# Mutating a minibinder against a Euzebya arsenical resistance protein

The target is the arsenical resistance operon repressor / arsenate reductase from Euzebya.

Target sequence: MNQPELAPMDDALHDRSTVFAALGEPVRLAIVESLLLSDLTPQDIVTAMDIRSNLLAHHLNVLQAAGLLERIRSTGDGRRRYLRLRSDTPRPIVHVPPLHARNVLFVCADHGVRSMIAERLWATISDIPASSAGRAANRTLSPMARRVATETNLGALDRPPTAWQDLRTPPDLLVTLSDVVRETADLPTGPNTTLLHWSTPEPADEQRQTHTDMIQQLAARMHVLVTALGSTNGARERVSA

Starting binder sequence: MSFDERLERRFLRRVDDYRRENPDASPKEQGRFVMDAYLRFRELMYLYGPDDGDADDAKERMFEAFLRHL

Predicted starting complex, target first:
């Protein structure tokens, strides 16, 4: 008769313990919860939390060392870094902030593969209407992007491209997928628009893995976003924030 | 059978079981279920599976199955 094996004091146990220790501090927990829906720059967090830059840098180092977040270089302004939660690390139960929106707009520079796939993935899981557009009404789809779209039920890629300047009404929720688009000032927002940024690298034309990585990242972000909107029946949407 | 192959098979069974148990689920309800299941099994593969970047097609097959089932 064997007893159950006790948990070994191995690297996996230490990694799990480090995650809990990193989240056991209220400022770090708040940072993680702020990153659940949107990538942010350190300056965004300084502004939102009114925290000194050196103290924030300490907290970000602890979170990064715990494997909870990463810094990614902007493809727009290369001196800028976005903070992003790592999708491959266990996340303890955290509060997903509620969000109200009657529609969603996904944007990138040229109404290309990123914003189109985002719109189509969203449509598979939510009744909240979504659309997509680019800064310009053009679209370039590589042979690999077309193959990935053909192998899936994501058939929205055959629609004509839309420039956001042609949209008549600002969205309730705007999601930027391109760093350069986020960093330029002419986004199609109104006074009640909530802006999220998902720093989503352009997939490399002949590299299937970069396309699948993009779709996996978008799916993970949409799952959290649906949860934040999620109890998306009309009664909940009418309750004030 | 590898750890990842076992998880791939369990993902596919979970989707089949859901559809059998919920024949009246809307396309959106099915999509939410499939996406939630995919993300949970993918997380298990990354957290507990071998770190073998060049050997196992199961992650790719599971991703392709996820997209087909959406």
């Amino acid at each position: 008769m064997n007893q159950p094996e006790l948990a070994p004091m191995d690297d996996a146990l230490h990694d799990r313990s480090t995650v809990f220790a990193a989240l056991g501090e209220p400022v770090r927990l708040a940072i993680v919860e702020s990153l659940l829906l949107s990538d942010l720059t350190p300056q965004d967090i300084v502004t939102a939390m009114d925290i000194r830059s050196n103290l924030l840098a300490h907290h970000l180092n602890v979170l990064q060392a715990a494997g909870l977040l990463e810094r990614i270089r902007s493809t727009g302004d290369g001196r800028r870094r976005y903070l992003r939660l790592r999708s491959d690390t266990p996340r303890p139960i955290v509060h997903v902030p509620p969000l109200h929106a009657r529609n969603v707009l996904f944007v990138c520079a040229d109404h290309g593969v990123r914003s189109m796939i985002a719109e189509r993935l969203w449509a598979t899981i939510s009744d909240i209407p979504a659309s997509s557009a680019g800064r310009a009404a053009n679209r370039t789809l590589s042979p690999m992007a077309r193959r990935v779209a053909t192998e899936t039920n994501l058939g929205a890629l055959d629609r004509p491209p839309t420039a956001w300047q042609d949209l008549r009404t600002p969205p309730d929720l705007l999601v930027t997928l391109s760093d350069v688009v986020r960093e330029t000032a002419d986004l199609p927002t109104g006074p009640n628009t909530t802006l999220l940024h998902w720093s989503t690298p352009e997939p490399a034309d002949e590299q299937r893995q970069t396309h699948t990585d993009m779709i996996q990242q978008l799916a993970a972000r949409m799952h959290v976003l649906v949860t934040a909107l999620g109890s998306t029946n009309g009664a909940r949407e009418r309750v004030s924030a | 059978m590898s750890f990842d192959e076992r998880l791939e098979r369990r993902f596919l069974r979970r989707v089949d079981d859901y559809r059998r148990e919920n024949p009246d689920a809307s396309p959106k309800e099915q999509g939410r279920f499939v996406m939630d299941a995919y993300l949970r099994f993918r997380e298990l593969m990354y957290l507990y599976g071998p770190d073998d970047g060049d050997a196992d097609d199961a992650k790719e097959r599971m991703f392709e199955a996820f997209l087909r089932h959406l």

All structures and binding outcomes here are computed predictions, not measurements.

## Design 1: E60W and L67H

In binder helix 3, E60 grazes target Q209 and T212, while L67 rests against target T152 and I215. The design scores far below the starting binder, with no reliable bound structure. Polar histidine may spoil a hydrophobic contact, or tryptophan may be too bulky.

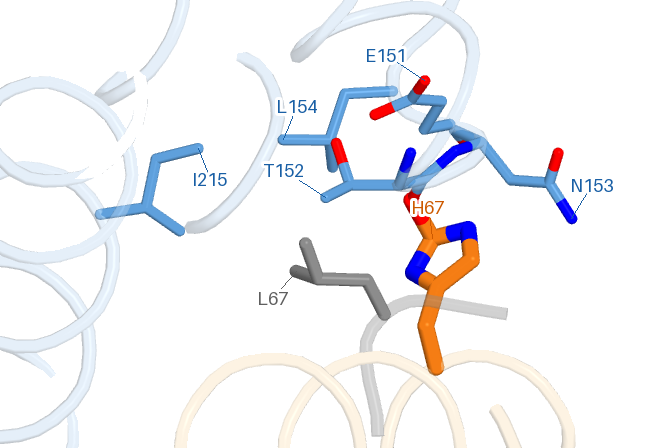
L67H near target T152 and I215, with the old side chain gray, the new one orange and target residues blue. Each close-up shows one of several predicted models, with close polar atoms joined by dashes; some don't hold up in repeat predictions, and the text doesn't count them.

## Design 2: Y38L and R42Y

In binder helix 2, both residues brush target Q216, and R42 also skims target S87 and A220. Predicted affinity is much lower than at the start, and the binder cannot be placed confidently. Such light contacts don't explain so large a loss.

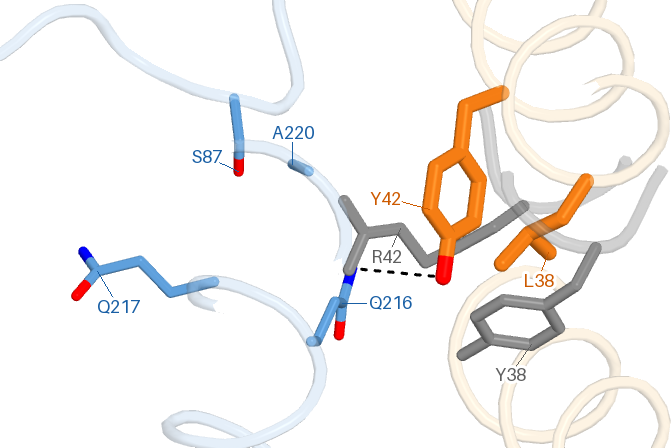
Y38L and R42Y near target S87, Q216 and A220.

## Design 3: G31H and E43D

Also in helix 2, G31 just reaches target T124 and I125, and E43 grazes target P90 and R91. The modelled interface deteriorates relative to the start. H31 meets target T124 and hydrogen-bonds to its backbone, while D43 remains peripheral. The added bond brings no net benefit, perhaps because histidine crowds a spot suited to glycine.

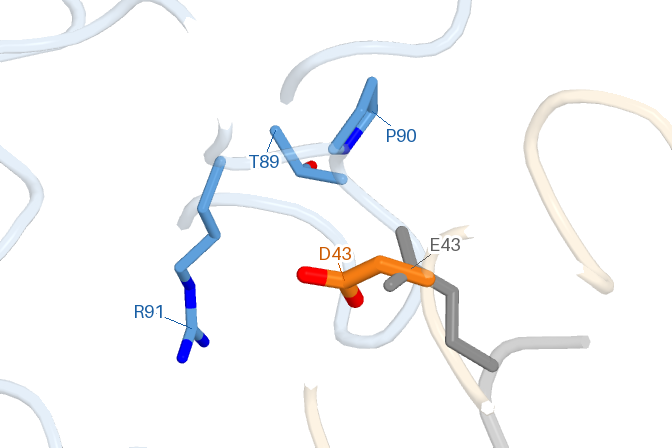
E43D beside target T89, P90 and R91.

## Design 4: M35E and E60D

Binder M35, in helix 2, lies against target I125 and A219; E60 lightly touches target Q209 and T212. These mutations are expected to reduce affinity sharply, and no convincing complex emerges. Burying a carboxylate against nonpolar side chains is the likelier problem, though E60D could contribute.

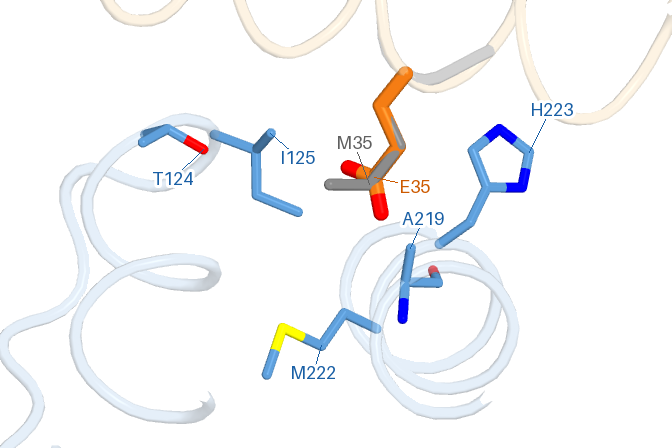
M35E overlaid on the earlier pose, near target I125 and A219.

## Design 5: E60L and F66L

In helix 3, E60 skims target Q209 and T212, and F66 leans on target A219. The result scores well below the start, with its binding position unresolved. Leucine may fail to fill the aromatic ring's space, or may suit the polar surroundings of position 60 poorly.

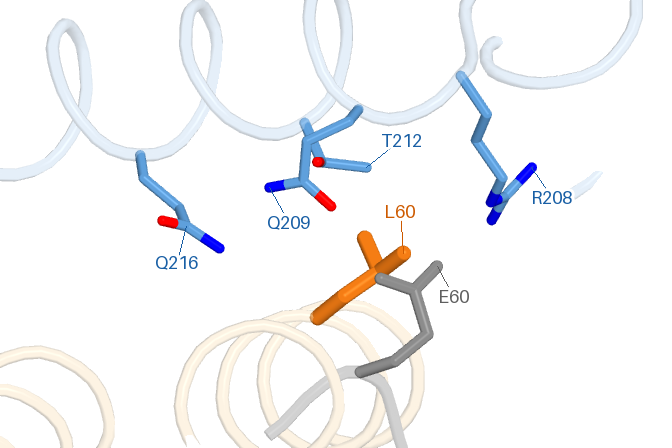
E60L overlaid on the earlier pose, near target R208, Q209 and T212.

## Design 6: G31D and L70M

Binder G31 brushes target T124 and I125, and the terminal L70 sits against target T124. Predicted affinity is far lower, and there is no trustworthy pose to inspect. Adding charge where glycine approaches the target seems more disruptive than exchanging hydrophobic residues, but the effects aren't separated.

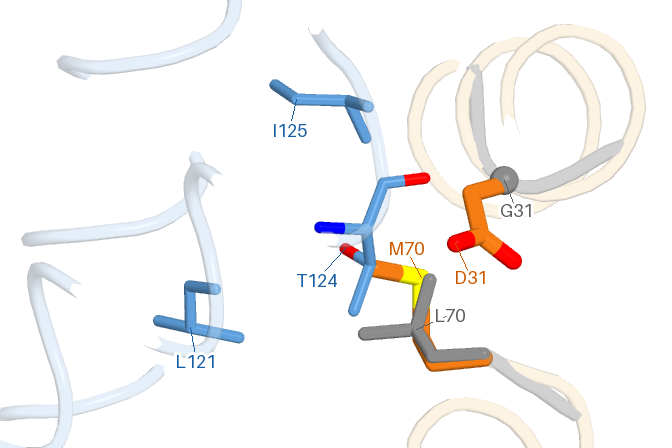
G31D and L70M overlaid on the earlier pose, near target L121, T124 and I125.

## Design 7: M35S and L67P

Binder M35 contacts target I125 and A219, while L67 contacts target T152 and I215. The modelled interface deteriorates severely, leaving no dependable placement. Either mutation could be responsible: serine removes most of a hydrophobic side chain, and proline tends to break helices.

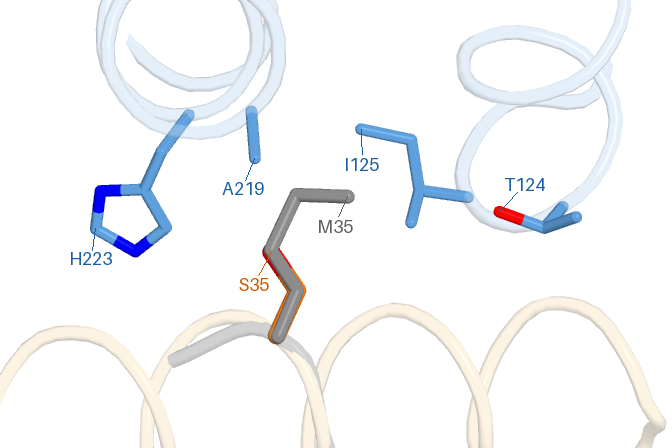
M35S overlaid on the earlier pose, near target I125 and A219.

## Design 8: R42Q and L47F

In helix 2, R42 grazes target S87, Q216 and A220, and L47 rests on target P90. This design scores below the start. Q42 settles against target Q216, F47 keeps the proline contact, and binder R32 now reaches target V226. The contacts don't explain the decline, though losing arginine's charge might matter.

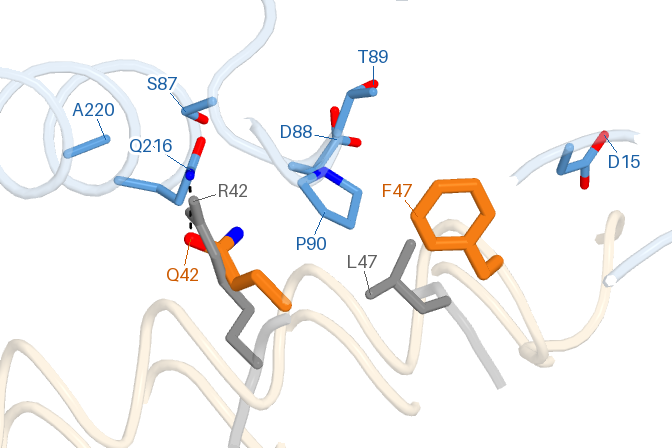
R42Q and L47F near target S87, P90 and Q216.

## Design 9: G31L and R32L

Binder G31 skims target T124 and I125. Its neighbor R32 lies against target I125 and hydrogen-bonds to that residue's backbone. The pair is expected to reduce affinity greatly, and the binding mode becomes uncertain. Leucine's side chain cannot replace arginine's hydrogen bond, and may be too large at position 31.

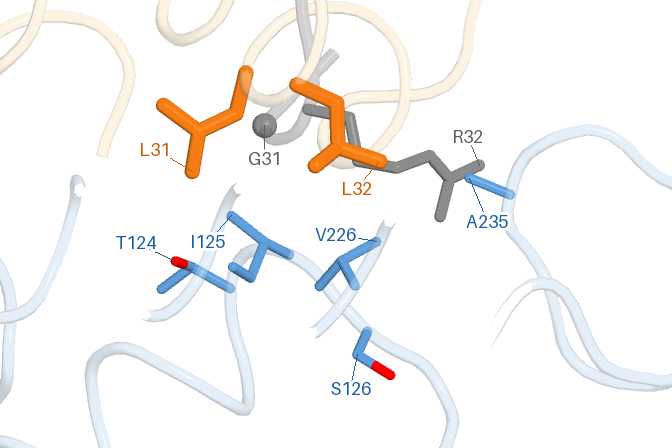
G31L and R32L near target T124, I125 and V226.

## Design 10: Y38L and L70W

Binder Y38 lightly touches target Q216, and L70 rests against target T124. Predicted affinity is far lower, with no credible complex, so the starting binder remains the best design so far. Y38L now appears in two large losses, suggesting that the tyrosine matters, although tryptophan could also crowd the terminus.

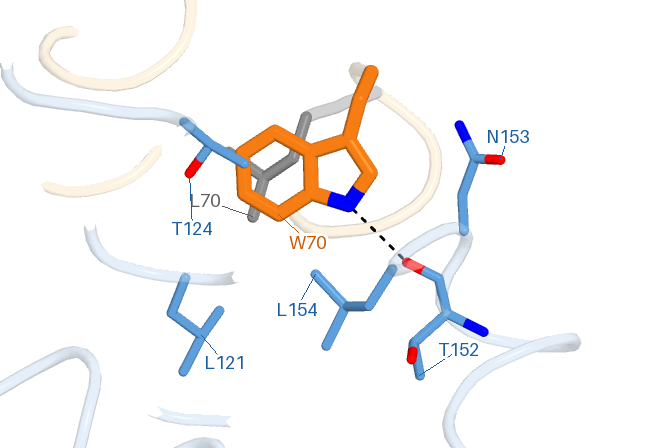
L70W near target L121, T124 and N153.

## Design 11: Y46D and E64M

Y46, in helix 2, grazes target D88, while E64, in helix 3, forms a salt bridge with target R208. The design scores above the start, and both mutations carry forward.

D46 brushes target Q216, M64 lies against target E151, and binder F63 loses its contact with target Q216. Removing a negative charge near target E151 may outweigh the lost salt bridge, but Y46D could share the credit.

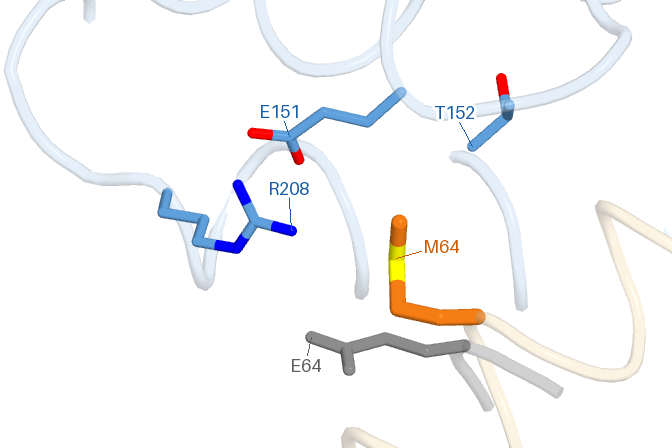
E64M near target E151, T152 and R208.

## Design 12: K28M and R42L

K28, in helix 2, hydrogen-bonds to the backbone of target A123 and lies along target I125, S126 and D127. Binder R42 now touches and hydrogen-bonds to target Q216. Against design 11, the modelled interface deteriorates markedly.

Both replacements keep the packing but lose the hydrogen bonds, while binder Y38 and F63 gain contact with target Q216. The extra packing apparently cannot make up for the missing bonds or positive charges.

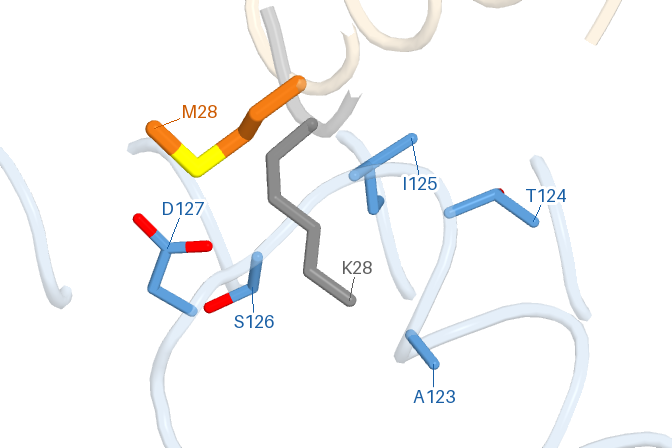
K28M beside target A123, I125, S126 and D127.

## Design 13: K28A and L39M

Binder K28 bonds to the backbone of target A123 and contacts target I125 through D127. L39, in helix 2, sits against target A219, A220 and H223. Predicted affinity is essentially unchanged, and design 11 stays the best design so far.

A28 touches only target S126, and M39 keeps leucine's partners. Binder M35 gains target H223 as D36 loses it, F63 regains target Q216, and R32 lets go of target I125. The lysine's bond looks dispensable here, which casts suspicion on R42L in design 12, unless L39M is compensating.

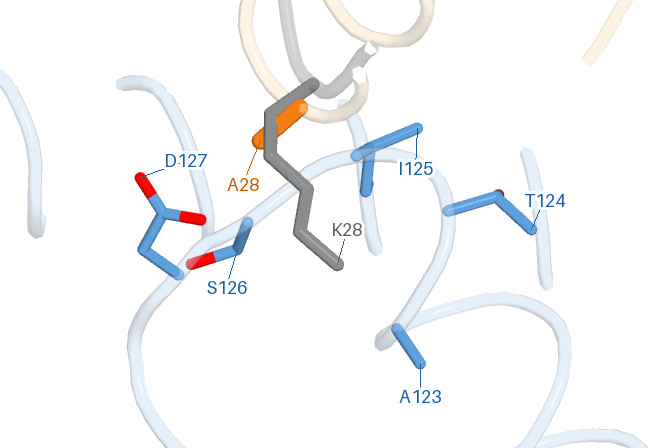
K28A beside target A123, I125 and S126.

## Design 14: R32D and F66W

Binder R32 contacts target I125 and V226, hydrogen-bonding to the former's backbone, while F66 now only grazes target A219. This design scores far below design 11 and has no reliable pose. Aspartate cannot donate arginine's hydrogen bond, and tryptophan may overfill position 66; either could account for the drop.

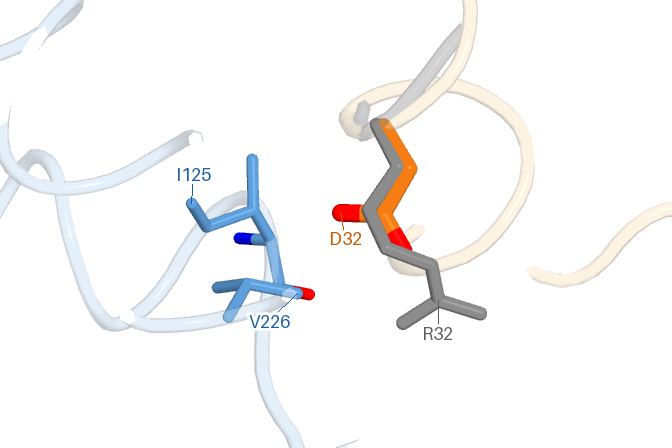
R32D overlaid on the earlier pose, near target I125 and V226.

## Design 15: D56P and F63V

In helix 3, D56 has no lasting target contact, and F63 rests on target T212 and I215. The modelled interface improves over design 11, so both mutations are kept.

V63 holds the same partners, and P56 skims target Q209. Binder E60 now lies against target R208 and T212, and Y38 against target Q216, though D36 loses target H223. The smaller valine may let the helices sit closer, while proline may be accommodated because it comes early in its helix.

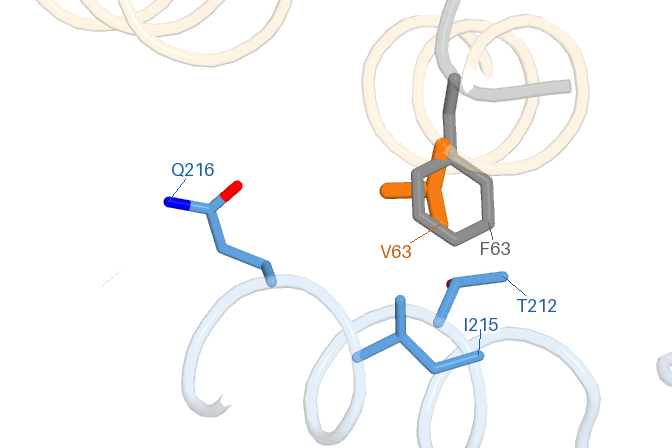
F63V near target T212, I215 and Q216.

## Design 16: D4Y and L47K

Neither D4, in binder helix 1, nor L47, in helix 2, consistently touches the target in design 15. Predicted affinity is higher with this pair, making it the best design so far. Neither new residue makes a lasting contact either, so direct interactions don't explain the gain. An effect on overall charge or the binder's fold is possible.

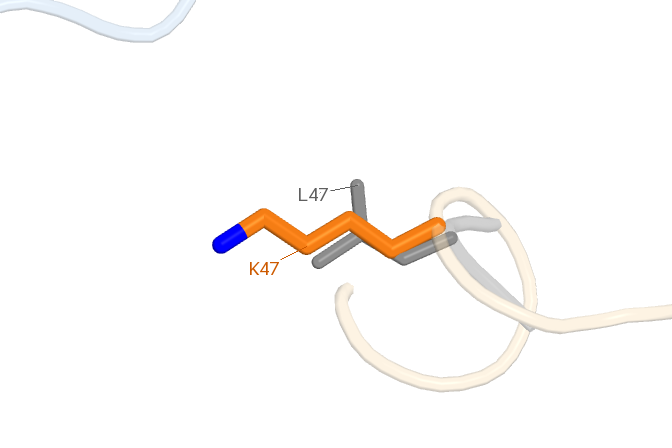
L47K, with no target residue close enough to draw.

## Design 17: P56E and E60D

Binder P56 brushes target Q209. E60 contacts target R208 and T212, forming a salt bridge to the arginine and a hydrogen bond to the backbone of target Q209. The design scores about level with design 16, and the mutations are not kept.

D60 retains the salt bridge and hydrogen-bonds to target T212, while binder M64 gains target R208. E56 hydrogen-bonds to target Q209 but sits near target D213, where repulsion may cancel the benefit.

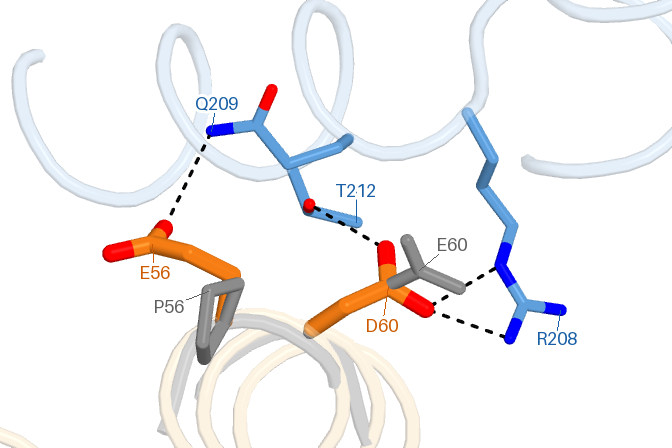
P56E and E60D near target R208, Q209 and T212.

## Design 18: R42L and L67N

Binder R42 lies against target Q216. L67 nestles among target T152, L154 and I215, sharing a backbone hydrogen bond with target N153. These mutations are expected to reduce affinity greatly from design 16.

L42 keeps its contact, but N67 engages only target T152, including a bond to its backbone. Binder Y38 loses its hydrogen bond to target Q216, E60 loses target T212, and K28 shifts its packing from target A123 to I125 and D127. Lost hydrophobic contact at position 67 is a plausible cause, although R42L also featured in an earlier large loss.

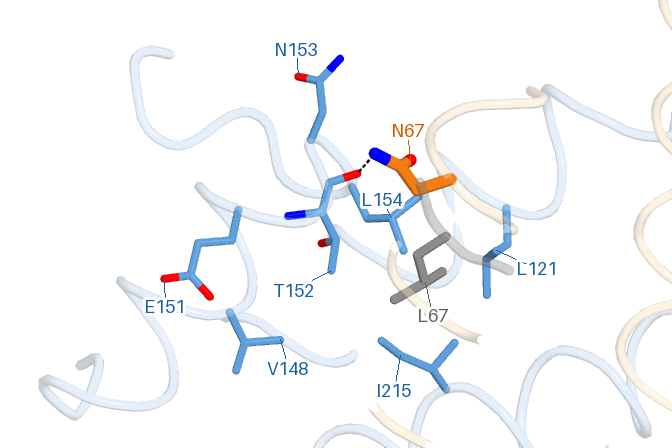
L67N near target T152, N153, L154 and I215.

## What this target wants from a binder

Design 16 is the best overall and scores far above the start, with a confidently predicted interface. It carries D4Y, Y46D, L47K, D56P, F63V and E64M.

Final binder sequence: MSFYERLERRFLRRVDDYRRENPDASPKEQGRFVMDAYLRFRELMDKYGPDDGDAPDAKERMVMAFLRHL

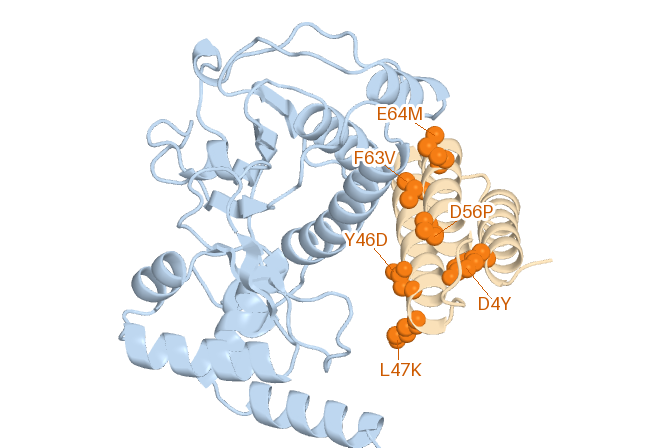
The final complex, with the target pale blue, the binder pale orange and side chains that differ from the start as orange spheres.

The predictions favor a hydrophobic face across binder helices 2 and 3. M35, L39 and F66 gather around target A219, while L67 meets target T152, L154 and I215, and L70 covers target T124. A compact valine suffices at position 63 against target T212 and I215, and uncharged M64 ends up against target V148, T152 and T212.

Around that face, they favor polar side chains with specific partners. Binder R32 bonds to the backbone of target I125, and Y38 and R42 engage target Q216. An acid at position 60 pairs with target R208, and binder R68 pairs with target E151. K28 also bonds to the target backbone, but appears more replaceable.

Since all mutations come in pairs, single-position advice is tentative. The predictions argue against polar residues at binder positions 35 and 67, proline at 67, enlarging G31, and replacing R32, Y38, R42, F66 or L70. A new hydrogen bond or extra contact does not by itself mean higher predicted affinity.